# Side-chain swaps in a nanobody against an acyl carrier protein

The target is an acyl carrier protein from a candidate division NC10 bacterium.

Target sequence: MQAMKEQYSPMADGGTSYETILKDIFARLEPHAKSGRELSESTDLNRDLNLDSLAVMELMFELEDRFNISVPMNLLPEVSTIGDLAKLVQRIEARRR

Starting nanobody, numbered sequentially along the chain: QVQLVESGGGSVQAGGSLRLSCAASGQTSSISVSGWFRQAPGKEREGVAALNWKSGRTYYADSVKGRFTVSLDNAKNTVYLQMNSLKPEDTALYYCAALLGSLFSSSASDNSEYWGQGTQVTVSA

Predicted complex (target, then binder):
Amino acid sequence: MQAMKEQYSPMADGGTSYETILKDIFARLEPHAKSGRELSESTDLNRDLNLDSLAVMELMFELEDRFNISVPMNLLPEVSTIGDLAKLVQRIEARRR
Amino acid sequence: QVQLVESGGGSVQAGGSLRLSCAASGQTSSISVSGWFRQAPGKEREGVAALNWKSGRTYYADSVKGRFTVSLDNAKNTVYLQMNSLKPEDTALYYCAALLGSLFSSSASDNSEYWGQGTQVTVSA
């Protein structure tokens, strides 16, 4: 059983893949998608979903609970898209070990 | 609708302390998240601290972690920012902001952000 892929975080303690994190974020943001538009990893949180800084912080609180992480607030400005957010969550979760 | 009024700013020497207050009035039972932000001259506004009103969980920028504490007095609908070990680089106009509604309990049209007018903090060397 040596199925080790660092980008998918299949480590011995069971890290979470980018794809899994991305799907979780999609599900939480689906109600905010504009009619007829599908969410993608390139969807911008502010421009496309009208989520301001505090709304993004509320979303981050939910993700911290889901993935059992603590995200430094100074890293949130690095996040523009759903993909950026998923990468940040995965990076922080990997560092927690 | 919510009104936010900051107070507690002022001038202090490096190493000193200040406590900022953000008094909320109006539909305060609908506030989900409050945040403190700051903007120094010629710089972009940056987040400093945030607090979830229901859970009590907090966020801090790394630059202030261990020195600043955000808290809520629910009875007074007031969010505080206790700033200790102040440094000249903490000099900025400080704003509080609050999110009405919740991203996860209502439609996007209920997620309104409100901002105070700001209070100045000046830390001299």
């Amino acid at each position: 059983m040596q199925a080790m892929k660092e980008q998918y975080s299949p480590m011995a303690d069971g890290g979470t893949s980018y794809e899994t994190i991305l799907k979780d974020i999609f599900a939480r943001l689906e109600p905010h998608a504009k009619s007829g538009r599908e969410l993608s990893e390139s969807t911008d949180l502010n421009r496309d979903l009208n989520l301001d800084s505090l709304a993004v912080m509320e979303l981050m609180f939910e993700l911290e609970d889901r993935f059992n992480i603590s995200v430094p607030m100074n890293l949130l400005p690095e996040v523009s898209t759903i993909g950026d957010l998923a990468k940040l969550v995965q990076r922080i979760e990997a560092r927690r070990r | 609708q919510v009104q936010l009024v900051e107070s507690g700013g002022g001038s202090v020497q490096a190493g000193g302390s200040l406590r900022l207050s953000c008094a909320a009035s109006g539909q305060t039972s609908s506030i989900s998240v409050s945040g403190w932000f700051r903007q120094a001259p010629g710089k972009e506004r940056e987040g400093v601290a945030a607090l979830n009103w229901k859970s009590g969980r907090t966020y801090y920028a790394d630059s202030v972690k261990g020195r600043f504490t955000v808290s809520l007095d629910n009875a007074k609908n007031t969010v505080y920012l206790q700033m200790n070990s102040l440094k000249p680089e903490d000099t900025a106009l400080y704003y509080c902001a609050a999110l009405l509604g919740s991203l996860f309990s209502s439609s996007a049209s209920d997620n309104s952000e409100y901002w105070g007018q700001g209070t100045q903090v000046t830390v001299s060397a």

All structures and binding outcomes here are computed predictions rather than measurements.

## 1. F104I

F104, in the binder's CDR3, lies against target residues R28, E58, L59 and E62. The variant with isoleucine scores below the starting design, which remains the parent sequence. No reliable complex emerges, but a plausible reading is that the branched side chain cannot cover the same surface as the flat ring.

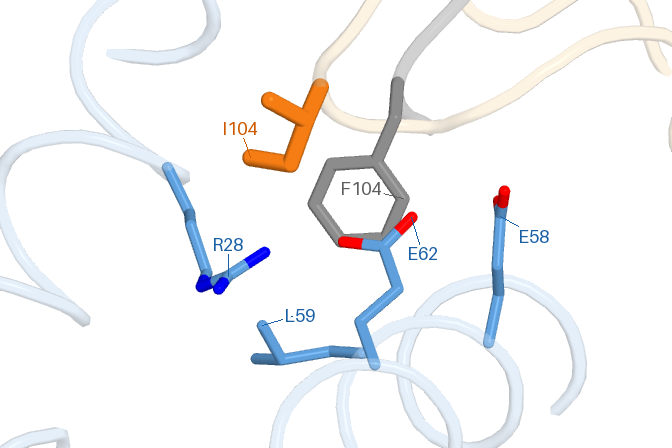
F104I near target R28, E58, L59 and E62, with the old side chain gray, the new one orange and target residues blue. The close-ups each come from a single predicted structure, whose polar contacts are dashed; the description keeps to bonds found in a majority of the models.

## 2. S32N

The binder's S32, in CDR1, only grazes target E58. Asparagine here is predicted to be deleterious and is not kept. The model finds no convincing placement for the binder, and so marginal an original contact does little to explain why.

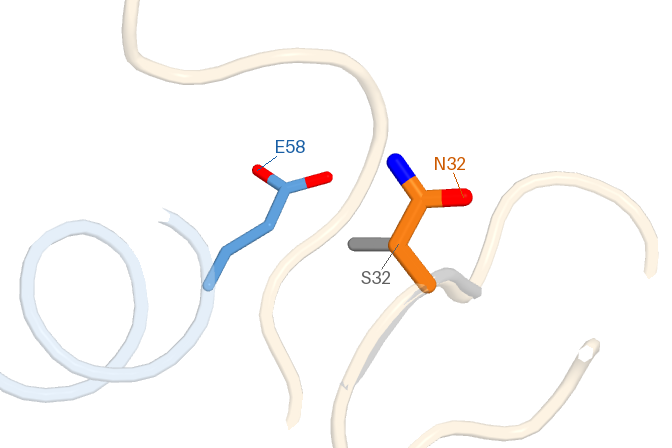
S32N overlaid on the parent's pose, beside target E58.

## 3. V33I + F104S

V33 in CDR1 touches target L54, E58 and F61, while F104 covers target R28, E58, L59 and E62. The pair underperforms in silico, leaving the parent sequence unchanged. The binding geometry is uncertain. Losing the ring is a likely cost, though crowding by the larger I33 could also contribute.

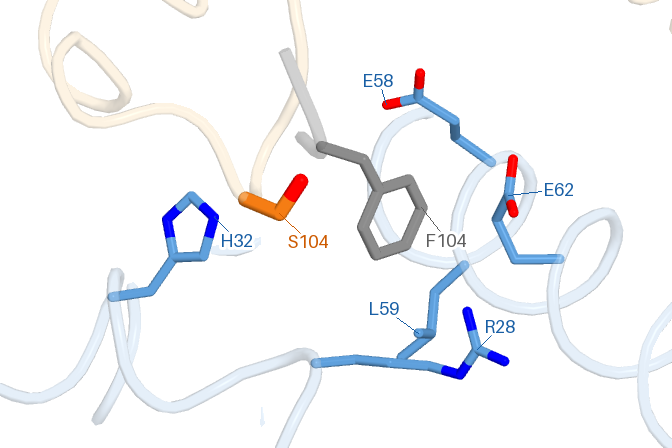
F104S overlaid on the parent's pose, among target R28, H32, E58, L59 and E62.

## 4. S32T + E113S

S32 brushes target E58. In CDR3, E113 rests against target L54 and brings its negative charge close to target D52. This variant is predicted to bind more tightly and becomes the parent sequence.

T32 remains peripheral, whereas S113 hydrogen-bonds to D52, and the binder's framework residue D62 gains a hydrogen bond to target N74. Trading repulsion between carboxylates for a hydrogen bond is the likeliest explanation, although the swaps are not tested separately.

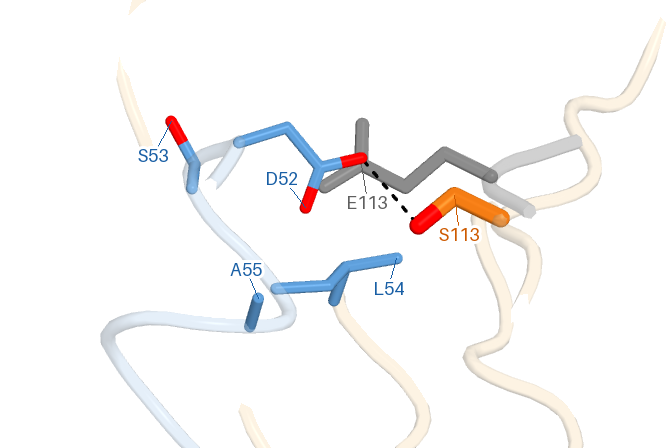
E113S beside target D52, S53, L54 and A55.

## 5. F104I

The same swap now meets the updated parent sequence, where F104 still spans target R28, E58, L59 and E62. It is again predicted to diminish binding, so phenylalanine stays.

I104 reaches R28 and E62 but misses E58 and L59. Its neighbor L103 shifts toward L59 and away from target L51 and A55, while binder S102 gains a hydrogen bond to E62. The ring may therefore both fill its own site and position the loop.

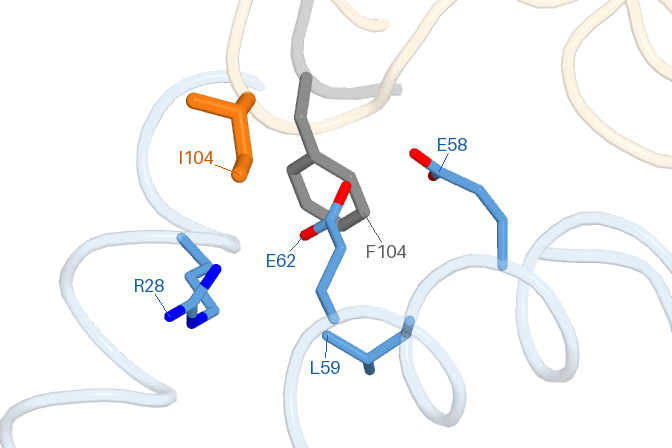
F104I with target R28, E58, L59 and E62.

## 6. Y59L + S109K

Y59, in CDR2, contacts target M57, M60, F61, E64 and M73 and hydrogen-bonds to E64. S109, in CDR3, has no persistent partner. The variant scores far above the parent sequence and replaces it.

L59 gives up E64 but adds target V71, leaving its contacts entirely nonpolar. K109 still makes no lasting contact. This suggests that the methionine-rich patch prefers an aliphatic side chain to a phenol, though the lysine might help through long-range attraction to the target's acidic surface.

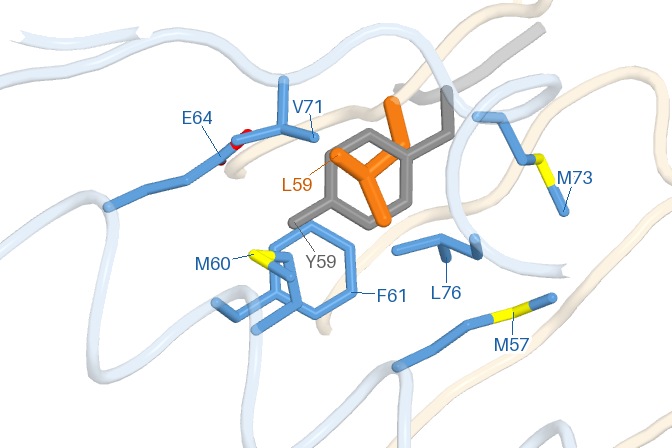
Y59L among target M57, M60, F61, E64, V71 and M73.

## 7. L59M

The binder's L59 nestles among target M57, M60, F61, V71 and M73. Methionine is predicted to boost binding further and is carried forward.

M59 keeps only M60, F61 and M73, and binder F104 loses touch with target R28. The contacts alone do not account for the gain; perhaps the flexible, unbranched chain fits the patch with less strain.

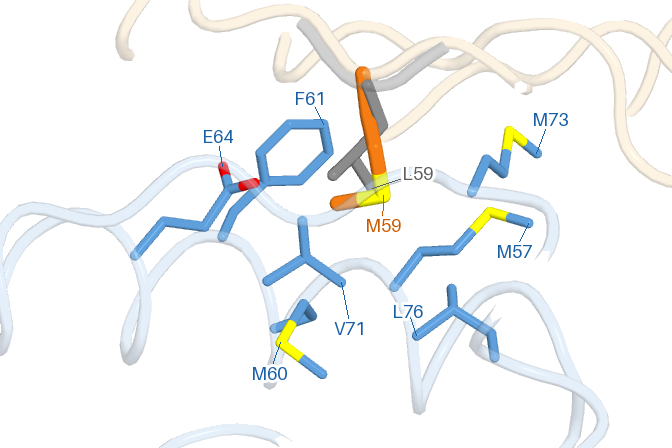
L59M among target M57, M60, F61, V71 and M73.

## 8. R57F + A98P

R57, in CDR2, leans on target F61 and E64, forms a salt bridge with E64 and hydrogen-bonds to the backbone of target I69. A98, in CDR3, skims target L54. The pair is predicted to be strongly deleterious and is dropped.

No dependable pose is obtained. Phenylalanine cannot make arginine's polar bonds, and proline may distort the base of CDR3, so either swap could be responsible.

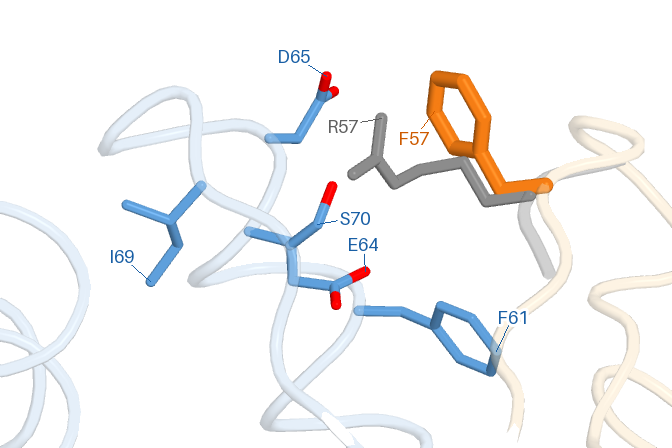
R57F overlaid on the parent's pose, near target F61, E64, D65 and I69.

## 9. G101R + L103F

Both positions lie in CDR3. G101 has a glancing contact with target E58, while L103 touches target H32, L51 and L59 and makes backbone hydrogen bonds to H32 and E58. The variant scores about level with the parent sequence, which is retained.

R101 finds no stable partner despite the nearby acid. F103 preserves the contacts with H32 and L51 and the backbone bond to E58, apparently enough to stand in for leucine.

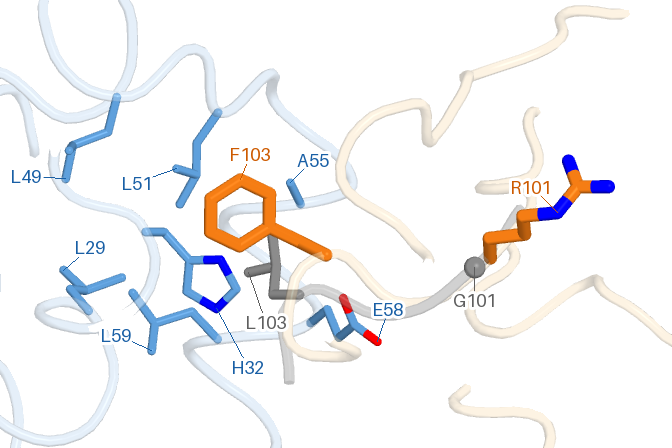
L103F + G101R near target H32, L51, E58 and L59.

## 10. T32S + M59Y

These swaps restore two of the binder's starting residues. T32 sits at the fringe of target E58, and M59 meets target M60, F61 and M73. The variant is predicted to bind much more weakly and is set aside.

S32 is as peripheral as T32. Y59 contacts F61, V71 and M73 of the target and hydrogen-bonds to the M73 backbone, but binder F37 and A50 both lose M73. The rigid ring may keep that methionine from settling against the nanobody.

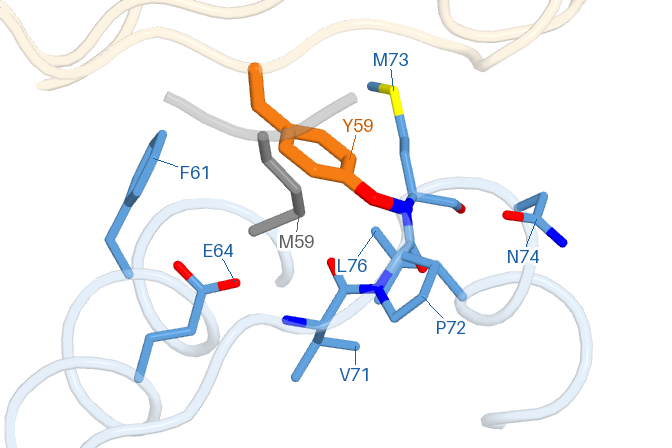
M59Y near target F61, E64, V71 and M73.

## 11. R57Y

The binder's R57 lies along target F61, pairs with E64 and bonds to the I69 backbone. Tyrosine is predicted to be neutral, and arginine stays.

Y57 keeps F61 and hydrogen-bonds to target D65 instead. The salt bridge thus seems dispensable when another polar bond replaces it, an option phenylalanine lacks in variant 8.

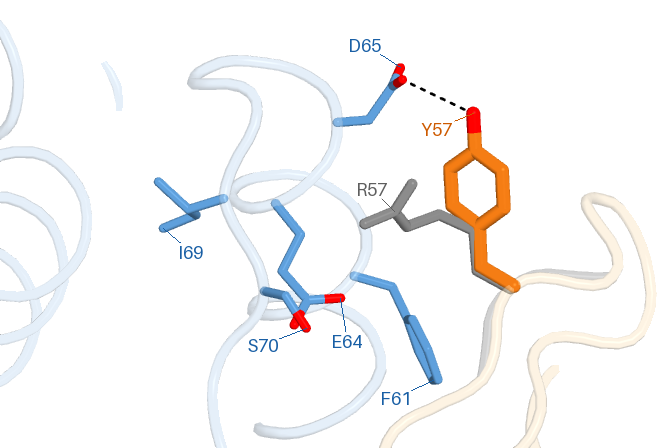
R57Y beside target F61, E64, D65 and I69.

## 12. A50W + F104N

A50, in CDR2, touches target F61 and M73, and F104 rests on target E58, L59 and E62. This combination scores far below the parent sequence and goes no further.

W50 adds target M57, but binder F37 loses M57 and M73, and binder R57 loses its bond to target I69. N104 only skirts target R28, P31 and E62. The tryptophan may displace its neighbors while the asparagine leaves the ring's site underfilled.

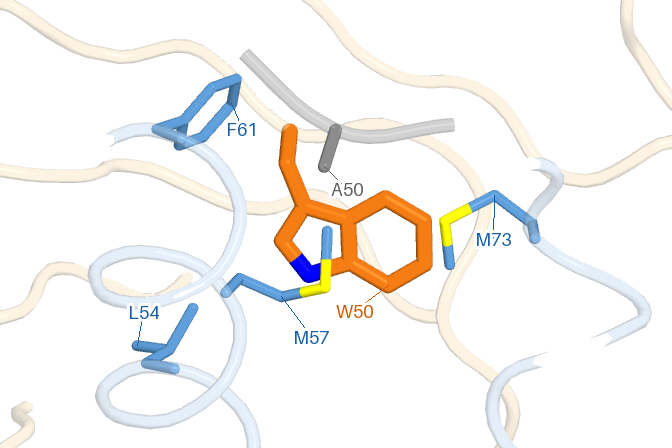
A50W among target L54, M57, F61 and M73.

## 13. N52S + M59Y

In CDR2, N52 contacts target F61, and M59 contacts target M60, F61 and M73. The variant underperforms badly in silico and is not adopted.

S52 still reaches F61, and Y59 hydrogen-bonds to target E64. However, binder F37 and A50 again lose M73, and the backbone hydrogen bond between binder Y60 and M73 disappears. A new salt bridge from binder K54 to target E62 does not compensate. The echo of variant 10 points toward tyrosine as the cause, though both variants carry a second swap.

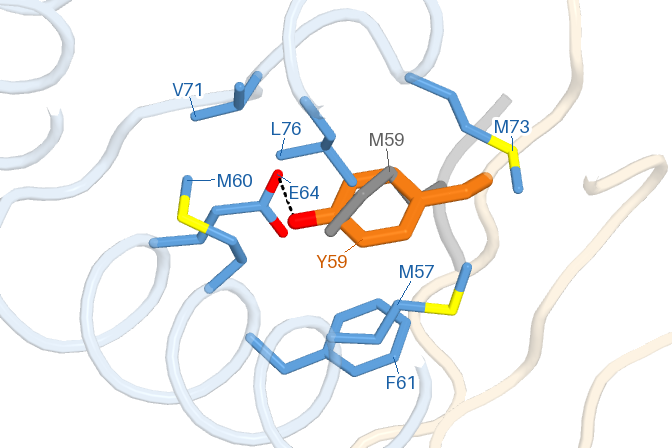
M59Y among target M57, M60, F61, E64 and M73.

## 14. L99M + L103I

L99, in CDR3, lies against target L54 and E58. L103 touches target H32, L51 and L59, with backbone bonds to H32 and E58. Predicted binding is essentially unchanged, and the parent sequence stands.

M99 keeps leucine's partners and adds target A55. I103 preserves both backbone bonds while resting on A55 and L59. These positions appear to tolerate nonpolar side chains of similar size.

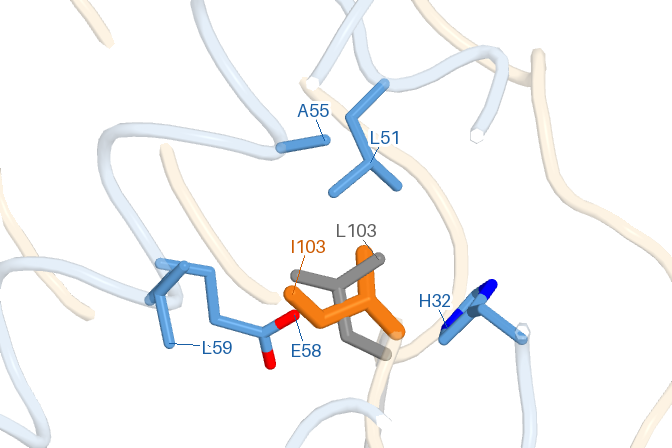
L103I near target H32, L51, A55, E58 and L59.

## 15. S102H + L103Y

The binder's S102 hydrogen-bonds to target E58, beside L103 and its contacts with target H32, L51 and L59. The pair is predicted to diminish binding and is discarded.

H102 loses the hydrogen bond, Y103 retains only its backbone bond to E58, and binder F104 slides from target E62 toward L29 and L51. Since phenylalanine is accepted at 103 in variant 9, ring size alone is an unlikely cause; the added hydroxyl or the lost serine bond is more plausible.

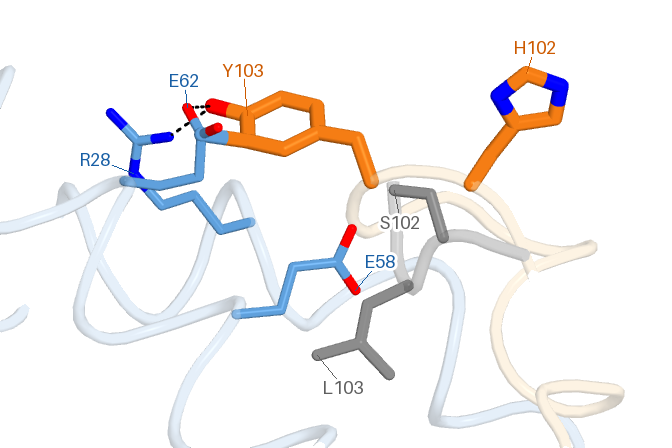
L103Y + S102H near target R28, E58 and E62, with the parent overlaid on the variant's pose.

## 16. G35R + S113T

G35, in CDR1, makes only fleeting contact with target L54, and S113 hydrogen-bonds to target D52. The variant is predicted to bind far more weakly, so neither swap is kept.

T113 maintains the D52 bond and adds L54. R35 pushes in among target L54, M57 and M73, while binder F37 loses M57 and M73. A bulky charged group in this greasy patch is the more probable culprit.

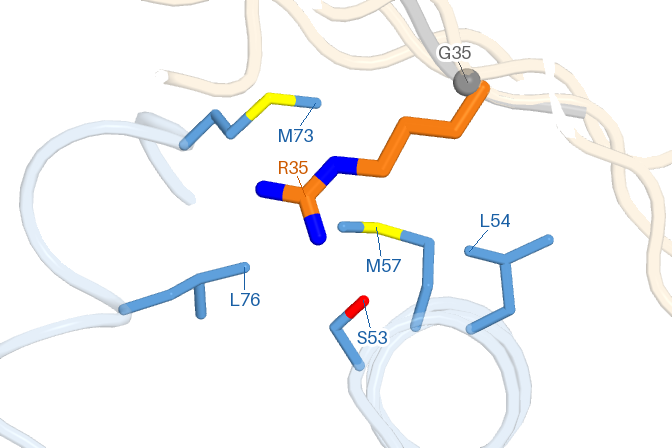
G35R among target S53, L54, M57 and M73.

## 17. L99D + L103V

The binder's L99 covers target L54 and E58, and L103 holds target H32 and E58 through its backbone while touching L51 and L59. These swaps are predicted to be highly deleterious, and both leucines remain.

D99 places a negative charge near target D52, recreating the kind of repulsion removed in variant 4. The shorter V103 touches target A55 and E58 but loses L51, L59 and the backbone bond to E58. Both changes could contribute.

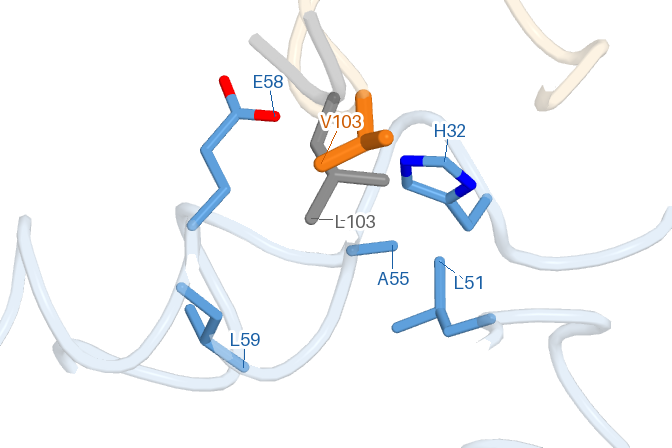
L103V near target H32, L51, A55, E58 and L59.

## 18. R57K

The binder's R57 engages target F61, E64 and the I69 backbone. With lysine, the variant scores about the same as the parent sequence, which is kept.

K57 stays against F61 and forms its salt bridge with target D65. As with tyrosine, reaching either acid seems sufficient.

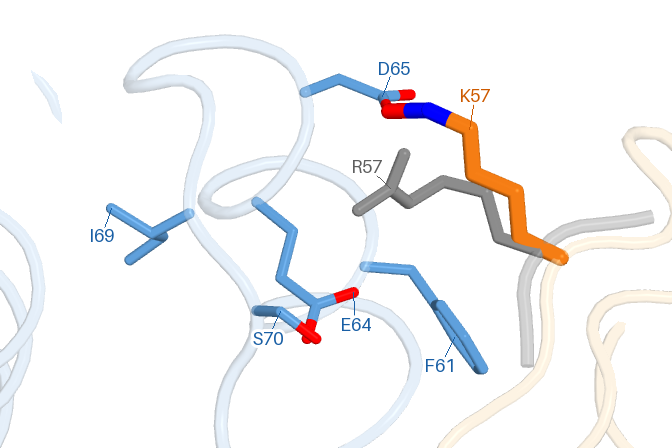
R57K beside target F61, E64, D65 and I69.

## 19. K109W + S113N

The binder's K109 has no consistent target contact, and S113 hydrogen-bonds to target D52. The pair is predicted to be neutral and is not carried forward.

W109 reaches target H32, while N113 keeps the D52 bond and touches target L54. Another uncharged donor apparently serves at 113, and the lysine at 109 looks inessential.

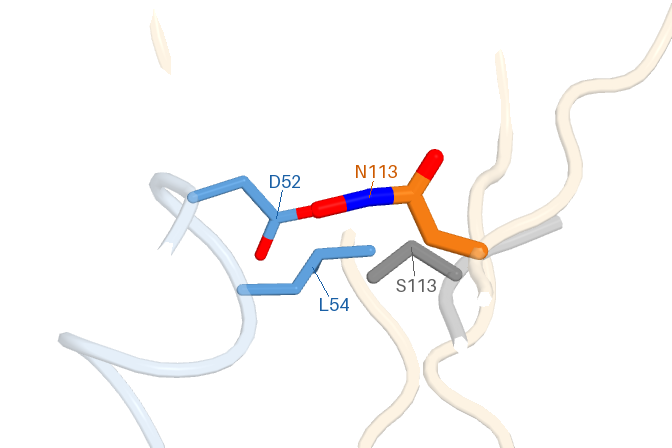
S113N beside target D52 and L54.

## What the predictions favor

The best design is variant 7, which carries S32T + Y59M + S109K + E113S. It scores far above the starting nanobody and has a confidently predicted interface.

Final sequence: QVQLVESGGGSVQAGGSLRLSCAASGQTSSITVSGWFRQAPGKEREGVAALNWKSGRTMYADSVKGRFTVSLDNAKNTVYLQMNSLKPEDTALYYCAALLGSLFSSSAKDNSSYWGQGTQVTVSA

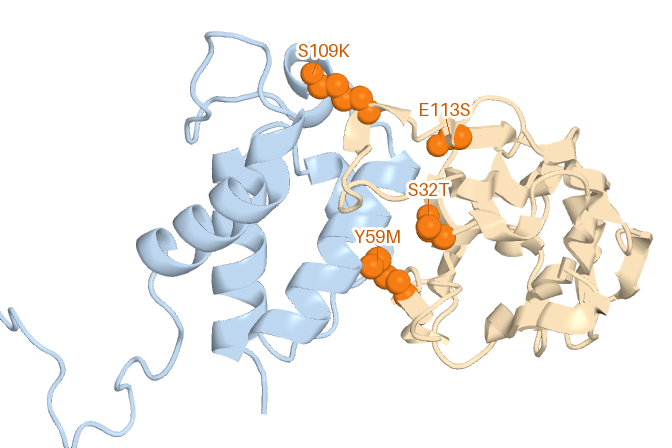
The final complex, with the target pale blue, the binder pale orange and side chains that differ from the start as orange spheres.

The predictions favor a close nonpolar fit to the target's L54, M57, M60, F61 and M73. Methionine at binder position 59 serves best among the residues tried, supported by V33, F37 and small residues at 35 and 50. The binder's framework adds hydrogen bonds from Y60 to the backbone of target M73 and from D62 to target N74.

In CDR3, they favor phenylalanine at 104, against target E58, L59 and E62. Leucine or methionine suits 99, and leucine, isoleucine or phenylalanine suits 103, although those alternatives are tested only in pairs.

The target's acids appear to want hydrogen-bond donors: serine at binder position 102 for E58, serine or asparagine at 113 for D52, and arginine, lysine or tyrosine at 57 for E64 or D65.

The predictions argue against acidic side chains near target D52, a smaller residue at binder position 104, asparagine at 32, and bulky groups at 35, 50 or 59 that pull binder F37 away from target M73.